The target is a protein from Sordariales fungi that contains a ubiquitin 3 binding protein But2 C-terminal domain. Its binding site spans several strands and neighbouring loops, mixing nonpolar side chains with polar groups that can form hydrogen bonds.

Target sequence: MQFSTLLITLSAAVGLTLAAPTAHSTCRRVQADATLLNVTNHPLLNVYQPQVISFSVPLKTVRRGPCALVADFPAGYSILDSSVQQGGPTLPINVIDVDGPAPGNSIGNIHFPSTVPDQKTKEAAKLTINSFRCREEMTFRFEVAGDGQVMFMTNGNYGLFMEFDC

The starting design is a minibinder of 67 residues: DELSDNQEEQVMAVFNNLKERYPQVSDEAFEEAYDDLVEAAQEAGDDDQEMPQLLIQVYKKFQKKHQ

Predicted structure:
Amino acid sequence: MQFSTLLITLSAAVGLTLAAPTAHSTCRRVQADATLLNVTNHPLLNVYQPQVISFSVPLKTVRRGPCALVADFPAGYSILDSSVQQGGPTLPINVIDVDGPAPGNSIGNIHFPSTVPDQKTKEAAKLTINSFRCREEMTFRFEVAGDGQVMFMTNGNYGLFMEFDC
Amino acid sequence: DELSDNQEEQVMAVFNNLKERYPQVSDEAFEEAYDDLVEAAQEAGDDDQEMPQLLIQVYKKFQKKHQ
């Protein structure tokens, strides 16, 4: 009676997906190990729902560092932001080192500059969160700075990436 | 009619997140949400930008209904 055998197919590895280079970029990138970022913080209600996300870098084939953690979105990309839903500013997402040289410490944030009332990015945005010495596996904790929820899909085309060989 | 592996992965990511965040909701409501997610993925087809939009809208509808 374990229909969770269908859930085992969800463990199919997302292979390293290399984005096609552009005219101005020789960077390679790998996508996050998650397909959805959904982080919530409501301190007065004792709700704290961060998300731990990893990036697997093919270290043996990296030609040069650093590795850069980026958030890359087109214009019109759907983002759920509870502050924007209430007419407020976008909520920053703090990014915390988990397995690097400064575990437990903030290494940057994701802060969308604006959204329109329908909770979509107003303009295309590529945000560099931080850069690091490349490691084979790099893990971070994402959490809302403040009170609210931020959610978006991340995939091989848009979302969270680790870039290298730039 | 059938979802690609990539579409199913995205649908399941959203669906499992809904179940994790709303454990008090009935099995019937989750079945309806799953059907909505599948329908959204089928509507998006191979459009990689539309897919996230439609899946997030299903999440928002579920959240509004069950908050």
């Amino acid at each position: 009676m374990q229909f969770s055998t269908l859930l085992i197919t969800l463990s199919a590895a997302v292979g390293l997906t290399l984005a096609a280079p552009t005219a101005h970029s020789t960077c390679r990138r790998v996508q996050a190990d998650a397909t959805l970022l959904n982080v919530t913080n409501h301190p007065l209600l004792n709700v704290y729902q961060p998300q731990v996300i990893s990036f697997s870098v093919p270290l043996k084939t990296v030609r040069r560092g650093p590795c850069a953690l980026v958030a890359d979105f087109p214009a019109g990309y759907s983002i759920l932001d509870s502050s924007v839903q209430q007419g407020g500013p976008t909520l920053p997402i703090n990014v915390i080192d988990v397995d690097g040289p400064a575990p437990g410490n903030s290494i940057g944030n994701i802060h969308f500059p604006s959204t329109v009332p329908d909770q979509k990015t107003k303009e295309a945005a590529k945000l560099t969160i931080n850069s690091f010495r490349c490691r084979e596996e790099m893990t971070f904790r994402f959490e809302v700075a403040g009170d609210g929820q931020v959610m978006f899909m991340t995939n091989g085309n848009y979302g969270l990436f680790m870039e290298f060989d730039c | 009619d059938e979802l690609s592996d990539n579409q199913e992965e995205q649908v399941m990511a959203v669906f499992n997140n809904l179940k994790e965040r709303y454990p008090q909701v009935s099995d019937e409501a989750f079945e309806e949400a799953y059907d909505d997610l599948v329908e959204a993925a089928q509507e998006a087809g191979d459009d990689d930008q539309e897919m996230p939009q439609l899946l997030i809208q299903v999440y928002k509808k579920f959240q509004k209904k069950h908050q």

Helices 1 and 3 of the binder face the site. Target residues are always labelled as such, and all others belong to the binder. Every structure and binding outcome here is computed by a model, not measured. Each design modifies the running best, which is initially the starting design.

## Design 1

E9N+N17L is predicted to bind far more loosely than the running best. Beforehand, E9 only grazes target T35, while N17 rests against target L36 and N38 and hydrogen bonds to the latter. Leucine cannot make that bond, which may contribute, but the variant cannot be placed reliably on the target and neither substitution can be singled out.

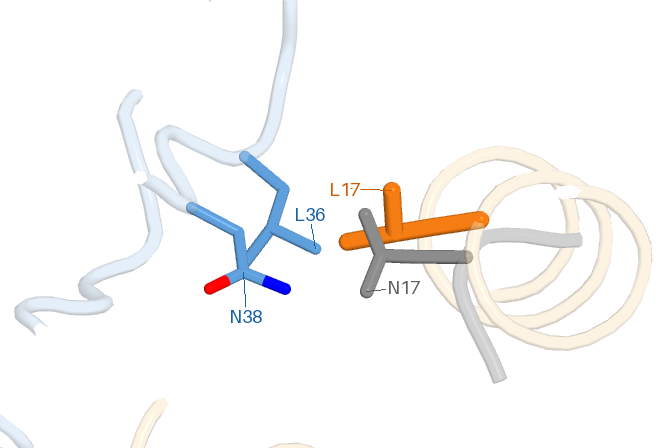
N17L beside target L36 and N38, with the old side chain gray, the new one orange and target residues blue. In every panel, a dashed line is a polar contact in that particular model; some don't hold up in repeat predictions, and the text doesn't count them.

## Design 2

The Q10F+N17F variant looks like a worse binder in the model. Both rings reach additional residues, F10 touching target T35 and N155, and F17 target Q51. However, the hydrogen bonds from position 17 to target N38 and from R21 to target T40 disappear. The added packing apparently fails to repay these polar losses.

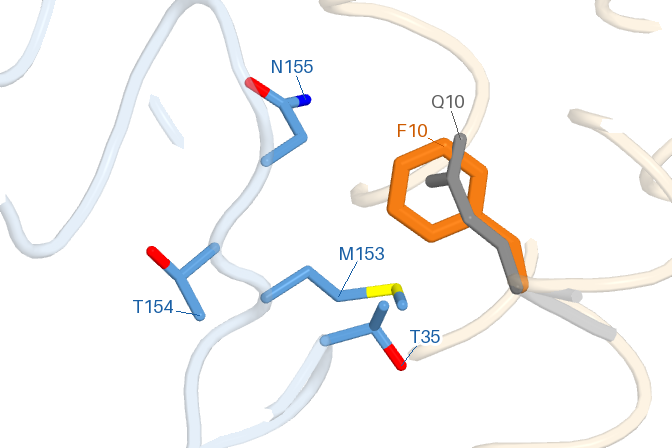
Q10F with target T35, M153, T154 and N155.

## Design 3

Compared with the running best, P52S has better predicted binding and is carried forward. Serine touches target Y77 and M153, just as proline does, and Q53 now also leans against target K120. The contacts explain little, but a small residue without proline's backbone constraint may let helix 3 settle more comfortably.

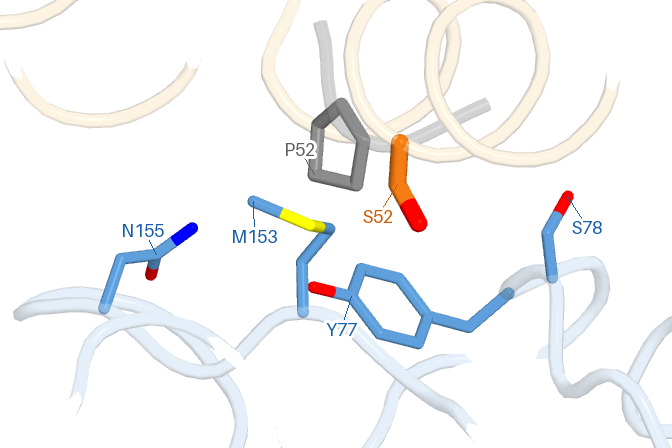
P52S with target Y77, S78, M153 and N155.

## Design 4

D48E is expected to leave binding about as tight as before, so D48 stays. The longer acid trades a hydrogen bond to target N157 for one to target N155, while Q10 and A13 lose contact with target T35. One amide partner seems to serve about as well as the other.

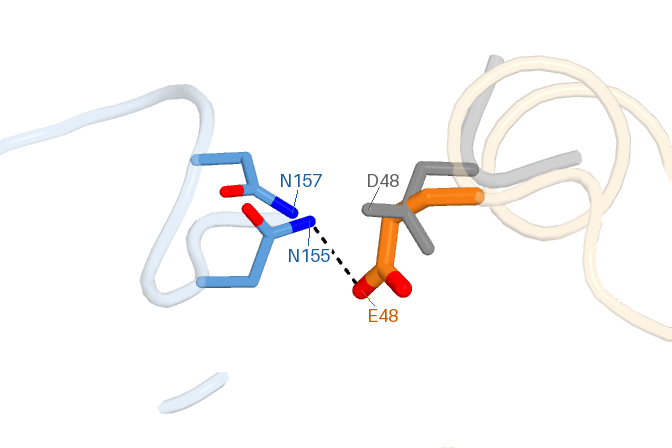
D48E beside target N155 and N157.

## Design 5

The binder with L55K+K60R is predicted to fall far short of the running best. It adopts a different pose, in which K55 hydrogen bonds to the backbone of target L45 and position 60 leaves target L80. Since L55 only brushes target M153, its main role may be to support the binder's own fold, which a charge could disturb.

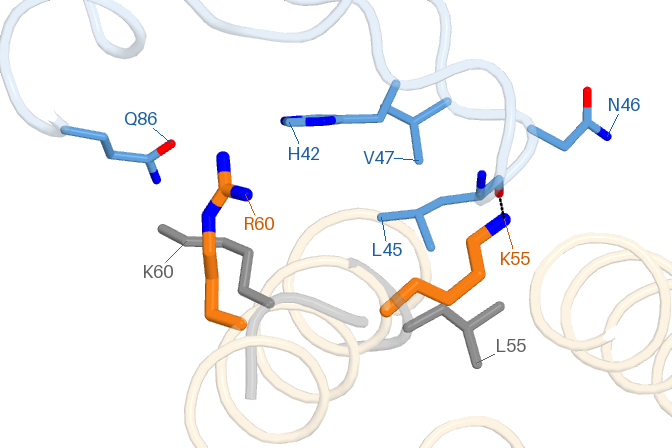
L55K+K60R near target H42, L45, N46, V47 and Q86, with the old binder laid onto the new pose.

## Design 6

For S52H+Q63F, predicted affinity declines sharply. H52 leaves target Y77 and hydrogen bonds to target Y158, while F63 spreads over target L80, S82 and Q85 but cannot keep the hydrogen bond to target Q149. D48 also loses its bond to target N157. The bulkier side chains may gain their contacts by displacing better ones.

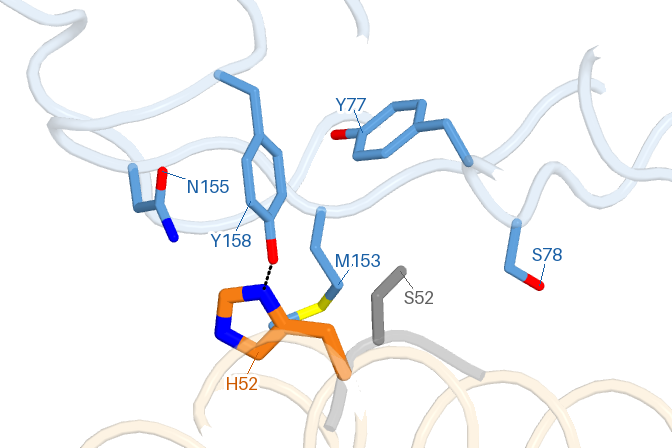
S52H among target Y77, S78, M153, N155 and Y158.

## Design 7

D48Q+S52L is flagged by the model as much looser than the running best. The original residues bond to target N157 and touch target Y77 and M153, respectively, but no dependable pose emerges for the variant. Crowding by leucine and loss of the acid are both possible causes.

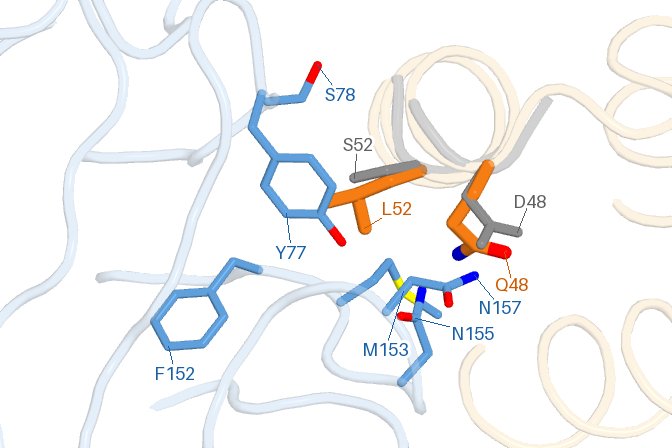
D48Q+S52L laid onto the earlier pose, near target Y77, M153, N155 and N157.

## Design 8

The S52Q variant looks like a weaker binder in the prediction. Glutamine still meets target Y77 and M153, but D48 switches its bond from target N157 to target N155, and I56 loses target L80. This single substitution suggests that extra bulk at position 52 unsettles neighbouring contacts.

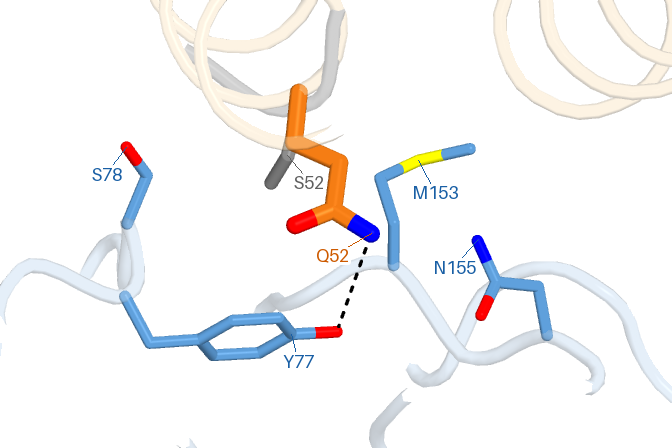
S52Q with target Y77, S78, M153 and N155.

## Design 9

Set against the running best, A13V+I56L has equivalent computed binding and is not kept. V13 retains the contact with target T35. L56 keeps target S78 and M151 while exchanging target L80 for target M153. These positions appear to tolerate modest changes in nonpolar shape.

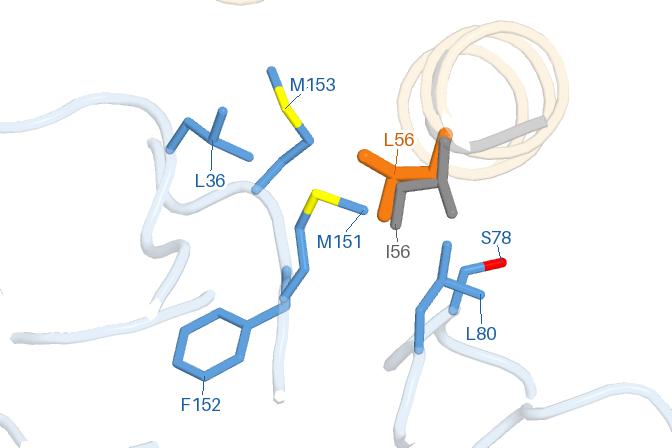
I56L among target L36, S78, L80, M151, F152 and M153.

## Design 10

Q10N+Q53L is predicted to leave binding essentially unchanged, and the running best stands. The shorter N10 holds target M153 but loses target T35. L53 gives up the hydrogen bond to target K120 and lies against target S78 instead, which may offset the loss.

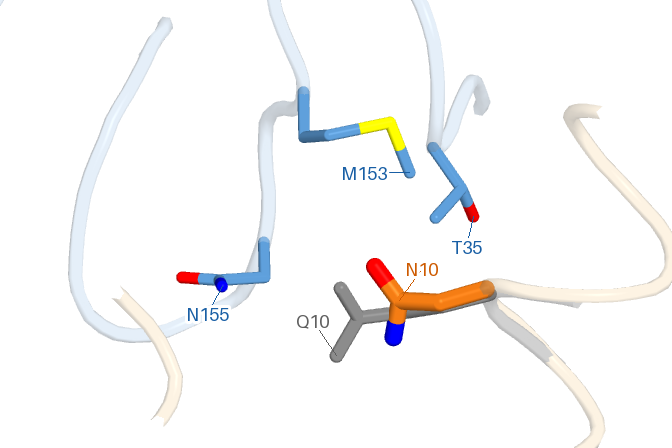
Q10N with target T35, M153 and N155.

## Design 11

The binder with R21S+Q49T underperforms the running best in the model. R21 hydrogen bonds to target T40, target Q49 and the backbone of target N38, a network that serine is too short to span. T49 also loses the bond to the backbone of target A75 and only skims that loop. Either loss could account for the decline.

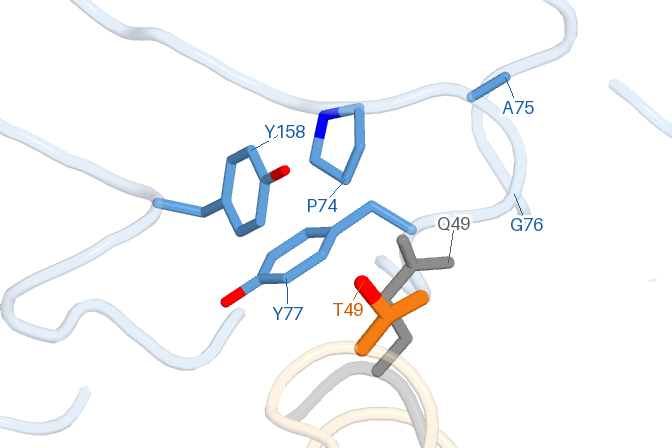
Binder Q49T beside target P74, A75, G76, Y77 and Y158.

## Design 12

For Q49L+K60F, predicted affinity holds steady, and neither substitution is kept. L49 still covers target P74 and Y77, though without the bond to target A75. F60 retains target L80 and adds target Q85, while S52 gains a bond to target Y158. Nonpolar side chains seem acceptable at both substituted positions.

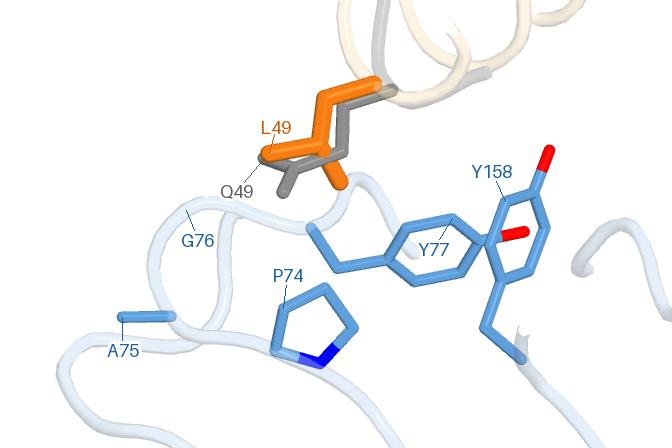
Binder Q49L beside target P74, A75, G76, Y77 and Y158.

## Design 13

E9K+Q49P is predicted to bind more tightly, and it becomes the running best. K9 gives up a hydrogen bond to target T35 and barely reaches the surface. P49 leaves target P74 and A75 to sit against target Y77 and Y158, while I56 loses target M151. Proline often packs well against aromatic rings and is tolerated near the start of a helix, although the charge reversal at position 9 may also contribute.

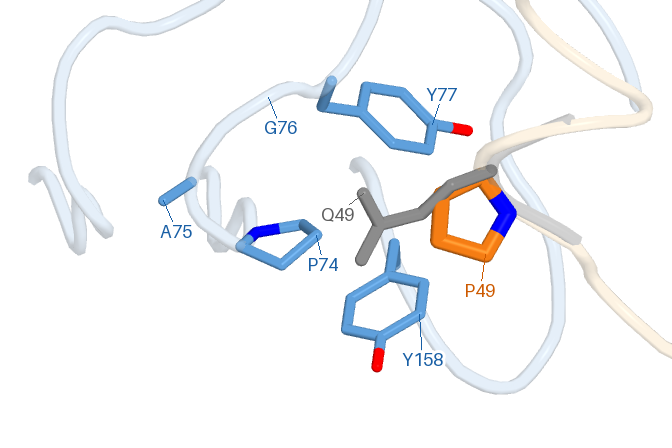
Binder Q49P beside target P74, A75, G76, Y77 and Y158.

## Design 14

The Q10M+R21N variant looks like a far worse binder in the model. M10 keeps target M153 but loses target T35, and N21 makes none of arginine's hydrogen bonds to target N38, T40 and Q49. Since design 10 tolerates the same lost contact at position 10, removing the arginine is the likelier cause.

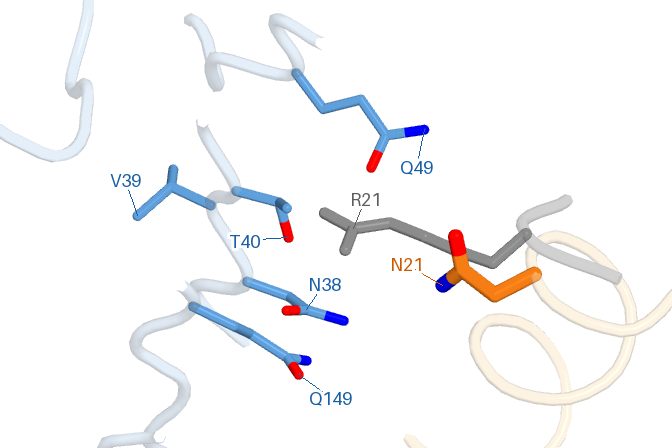
R21N with target N38, V39, T40, Q49 and Q149.

## Design 15

Q10N alone is computed to bind about as well as the running best, so Q10 remains. N10 again keeps only target M153, while K9 picks up target T35 and I56 regains target M151. The contact between position 10 and target T35 appears dispensable.

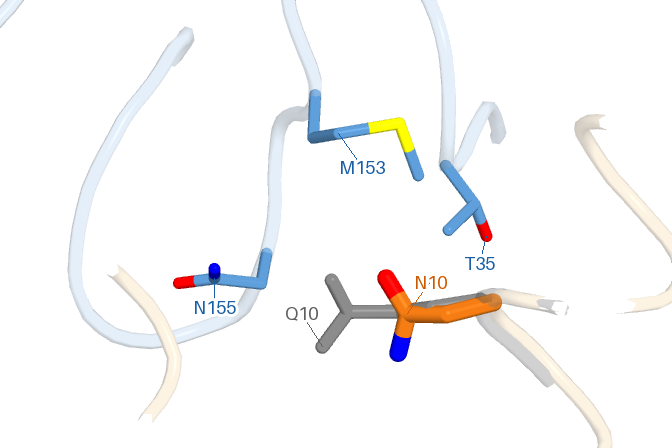
Q10N near target T35, M153 and N155.

## Design 16

Q53D+K60V is expected to tighten binding, and both substitutions join the running best. Where Q53 offers target K120 a neutral hydrogen bond, D53 forms a salt bridge and also bonds to target S78. V60 preserves the contact with target L80. Charge pairing is a plausible explanation, but valine may also suit its leucine neighbour better than lysine does, and the two effects are not separated.

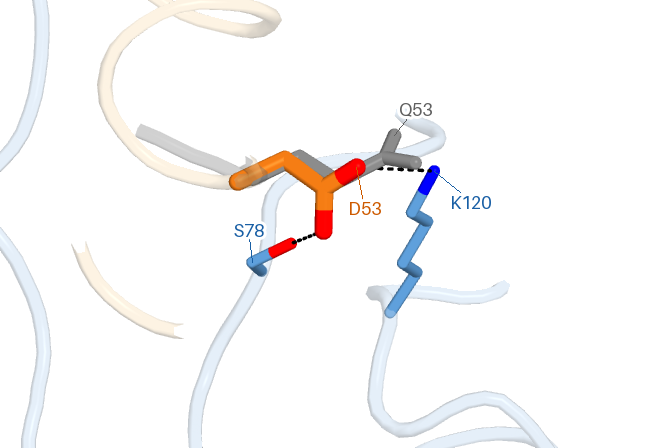
Q53D beside target S78 and K120.

## Design 17

The binder with Q63Y is predicted to perform far below the running best. Tyrosine rests on target L80 but abandons the hydrogen bond to target Q149, and farther along the helix P49 loses target Y77. The large ring may both remove a useful polar anchor and shift helix 3.

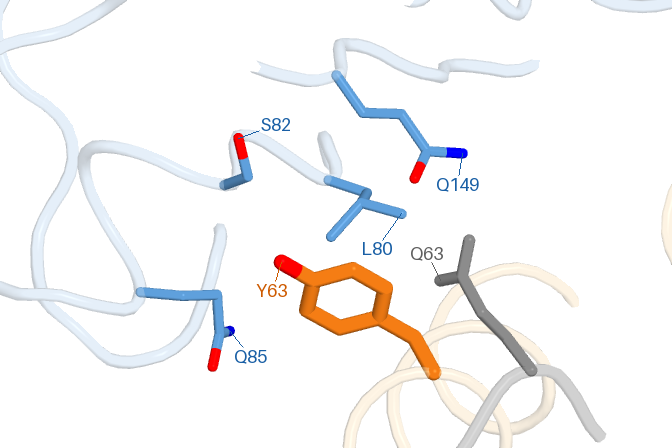
Q63Y among target L80, S82, Q85 and Q149.

## Design 18

For E8R+N17S, modelled affinity stays level, and the running best is unchanged. Neither residue at position 8 makes a lasting target contact. S17 loses target L36 but preserves the hydrogen bond to target N38. Together with designs 1 and 2, this suggests that the bond matters more than bulk at position 17.

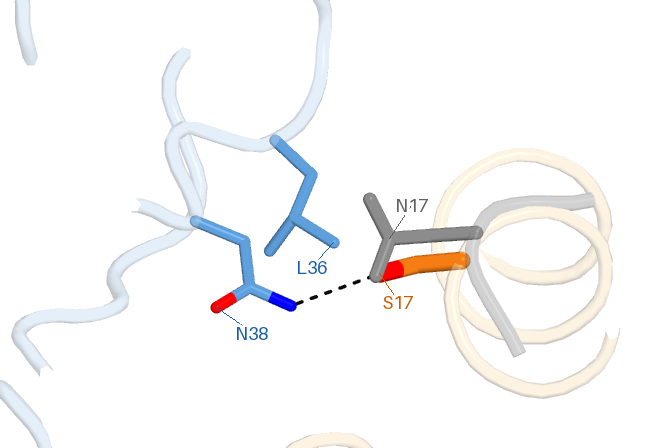
N17S beside target L36 and N38.

## Design 19

R21H+S52F is flagged by the model as looser than the running best. H21 loses the bonds to target N38, T40 and Q49. F52 adds contact with target N155, but P49 slips from target Y77, and Q10 and A13 from target T35. New bonds from N6 and Q10 apparently do not compensate, and either substitution may be responsible.

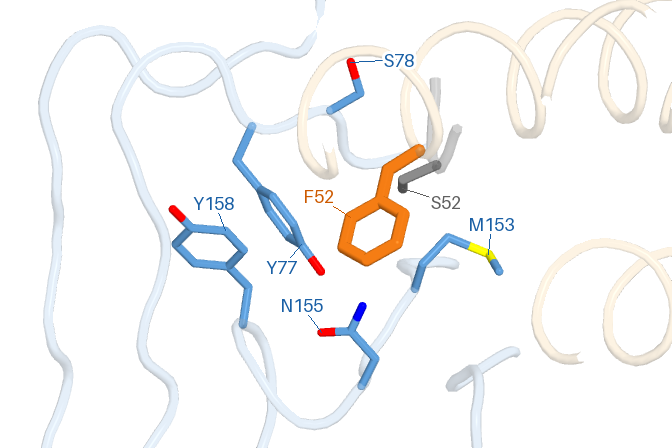
S52F among target Y77, S78, M153, N155 and Y158.

## What the target favors

The overall best is design 16, which carries E9K+Q49P+P52S+Q53D+K60V. Its predicted binding is far better than that of the starting design, and its interface is modelled with confidence.

Final sequence: DELSDNQEKQVMAVFNNLKERYPQVSDEAFEEAYDDLVEAAQEAGDDDPEMSDLLIQVYVKFQKKHQ

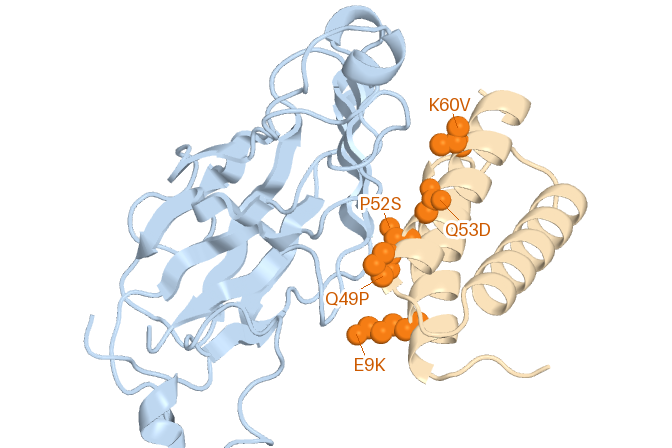
The final complex, with the target pale blue, the binder pale orange and side chains that differ from the start as orange spheres.

On helix 1, the predictions favor arginine at position 21, long enough to bond with target N38, T40 and Q49, and a small hydrogen-bonding residue at 17 facing target N38. Q10, A13 and V14 supply packing around target T35 and M153, with some latitude at positions 10 and 13.

On helix 3, they favor serine at 52, against target Y77 and M153, and glutamine at 63, bonded to target Q149. Single substitutions support both choices. Paired substitutions support proline at 49 against target Y77 and Y158, aspartate at 53 opposite target K120, and valine at 60 on target L80. An acid at 48, an aliphatic residue at 56, and Y59 linking target N38 and M151 complete the interface.

The predictions disfavor shortening R21, enlarging S52 and placing an aromatic ring at 63. Large nonpolar residues at 17 and the combination L55K+K60R also fare poorly. In these models, extra bulk seldom makes up for losing a well-placed hydrogen bond to the target's strands.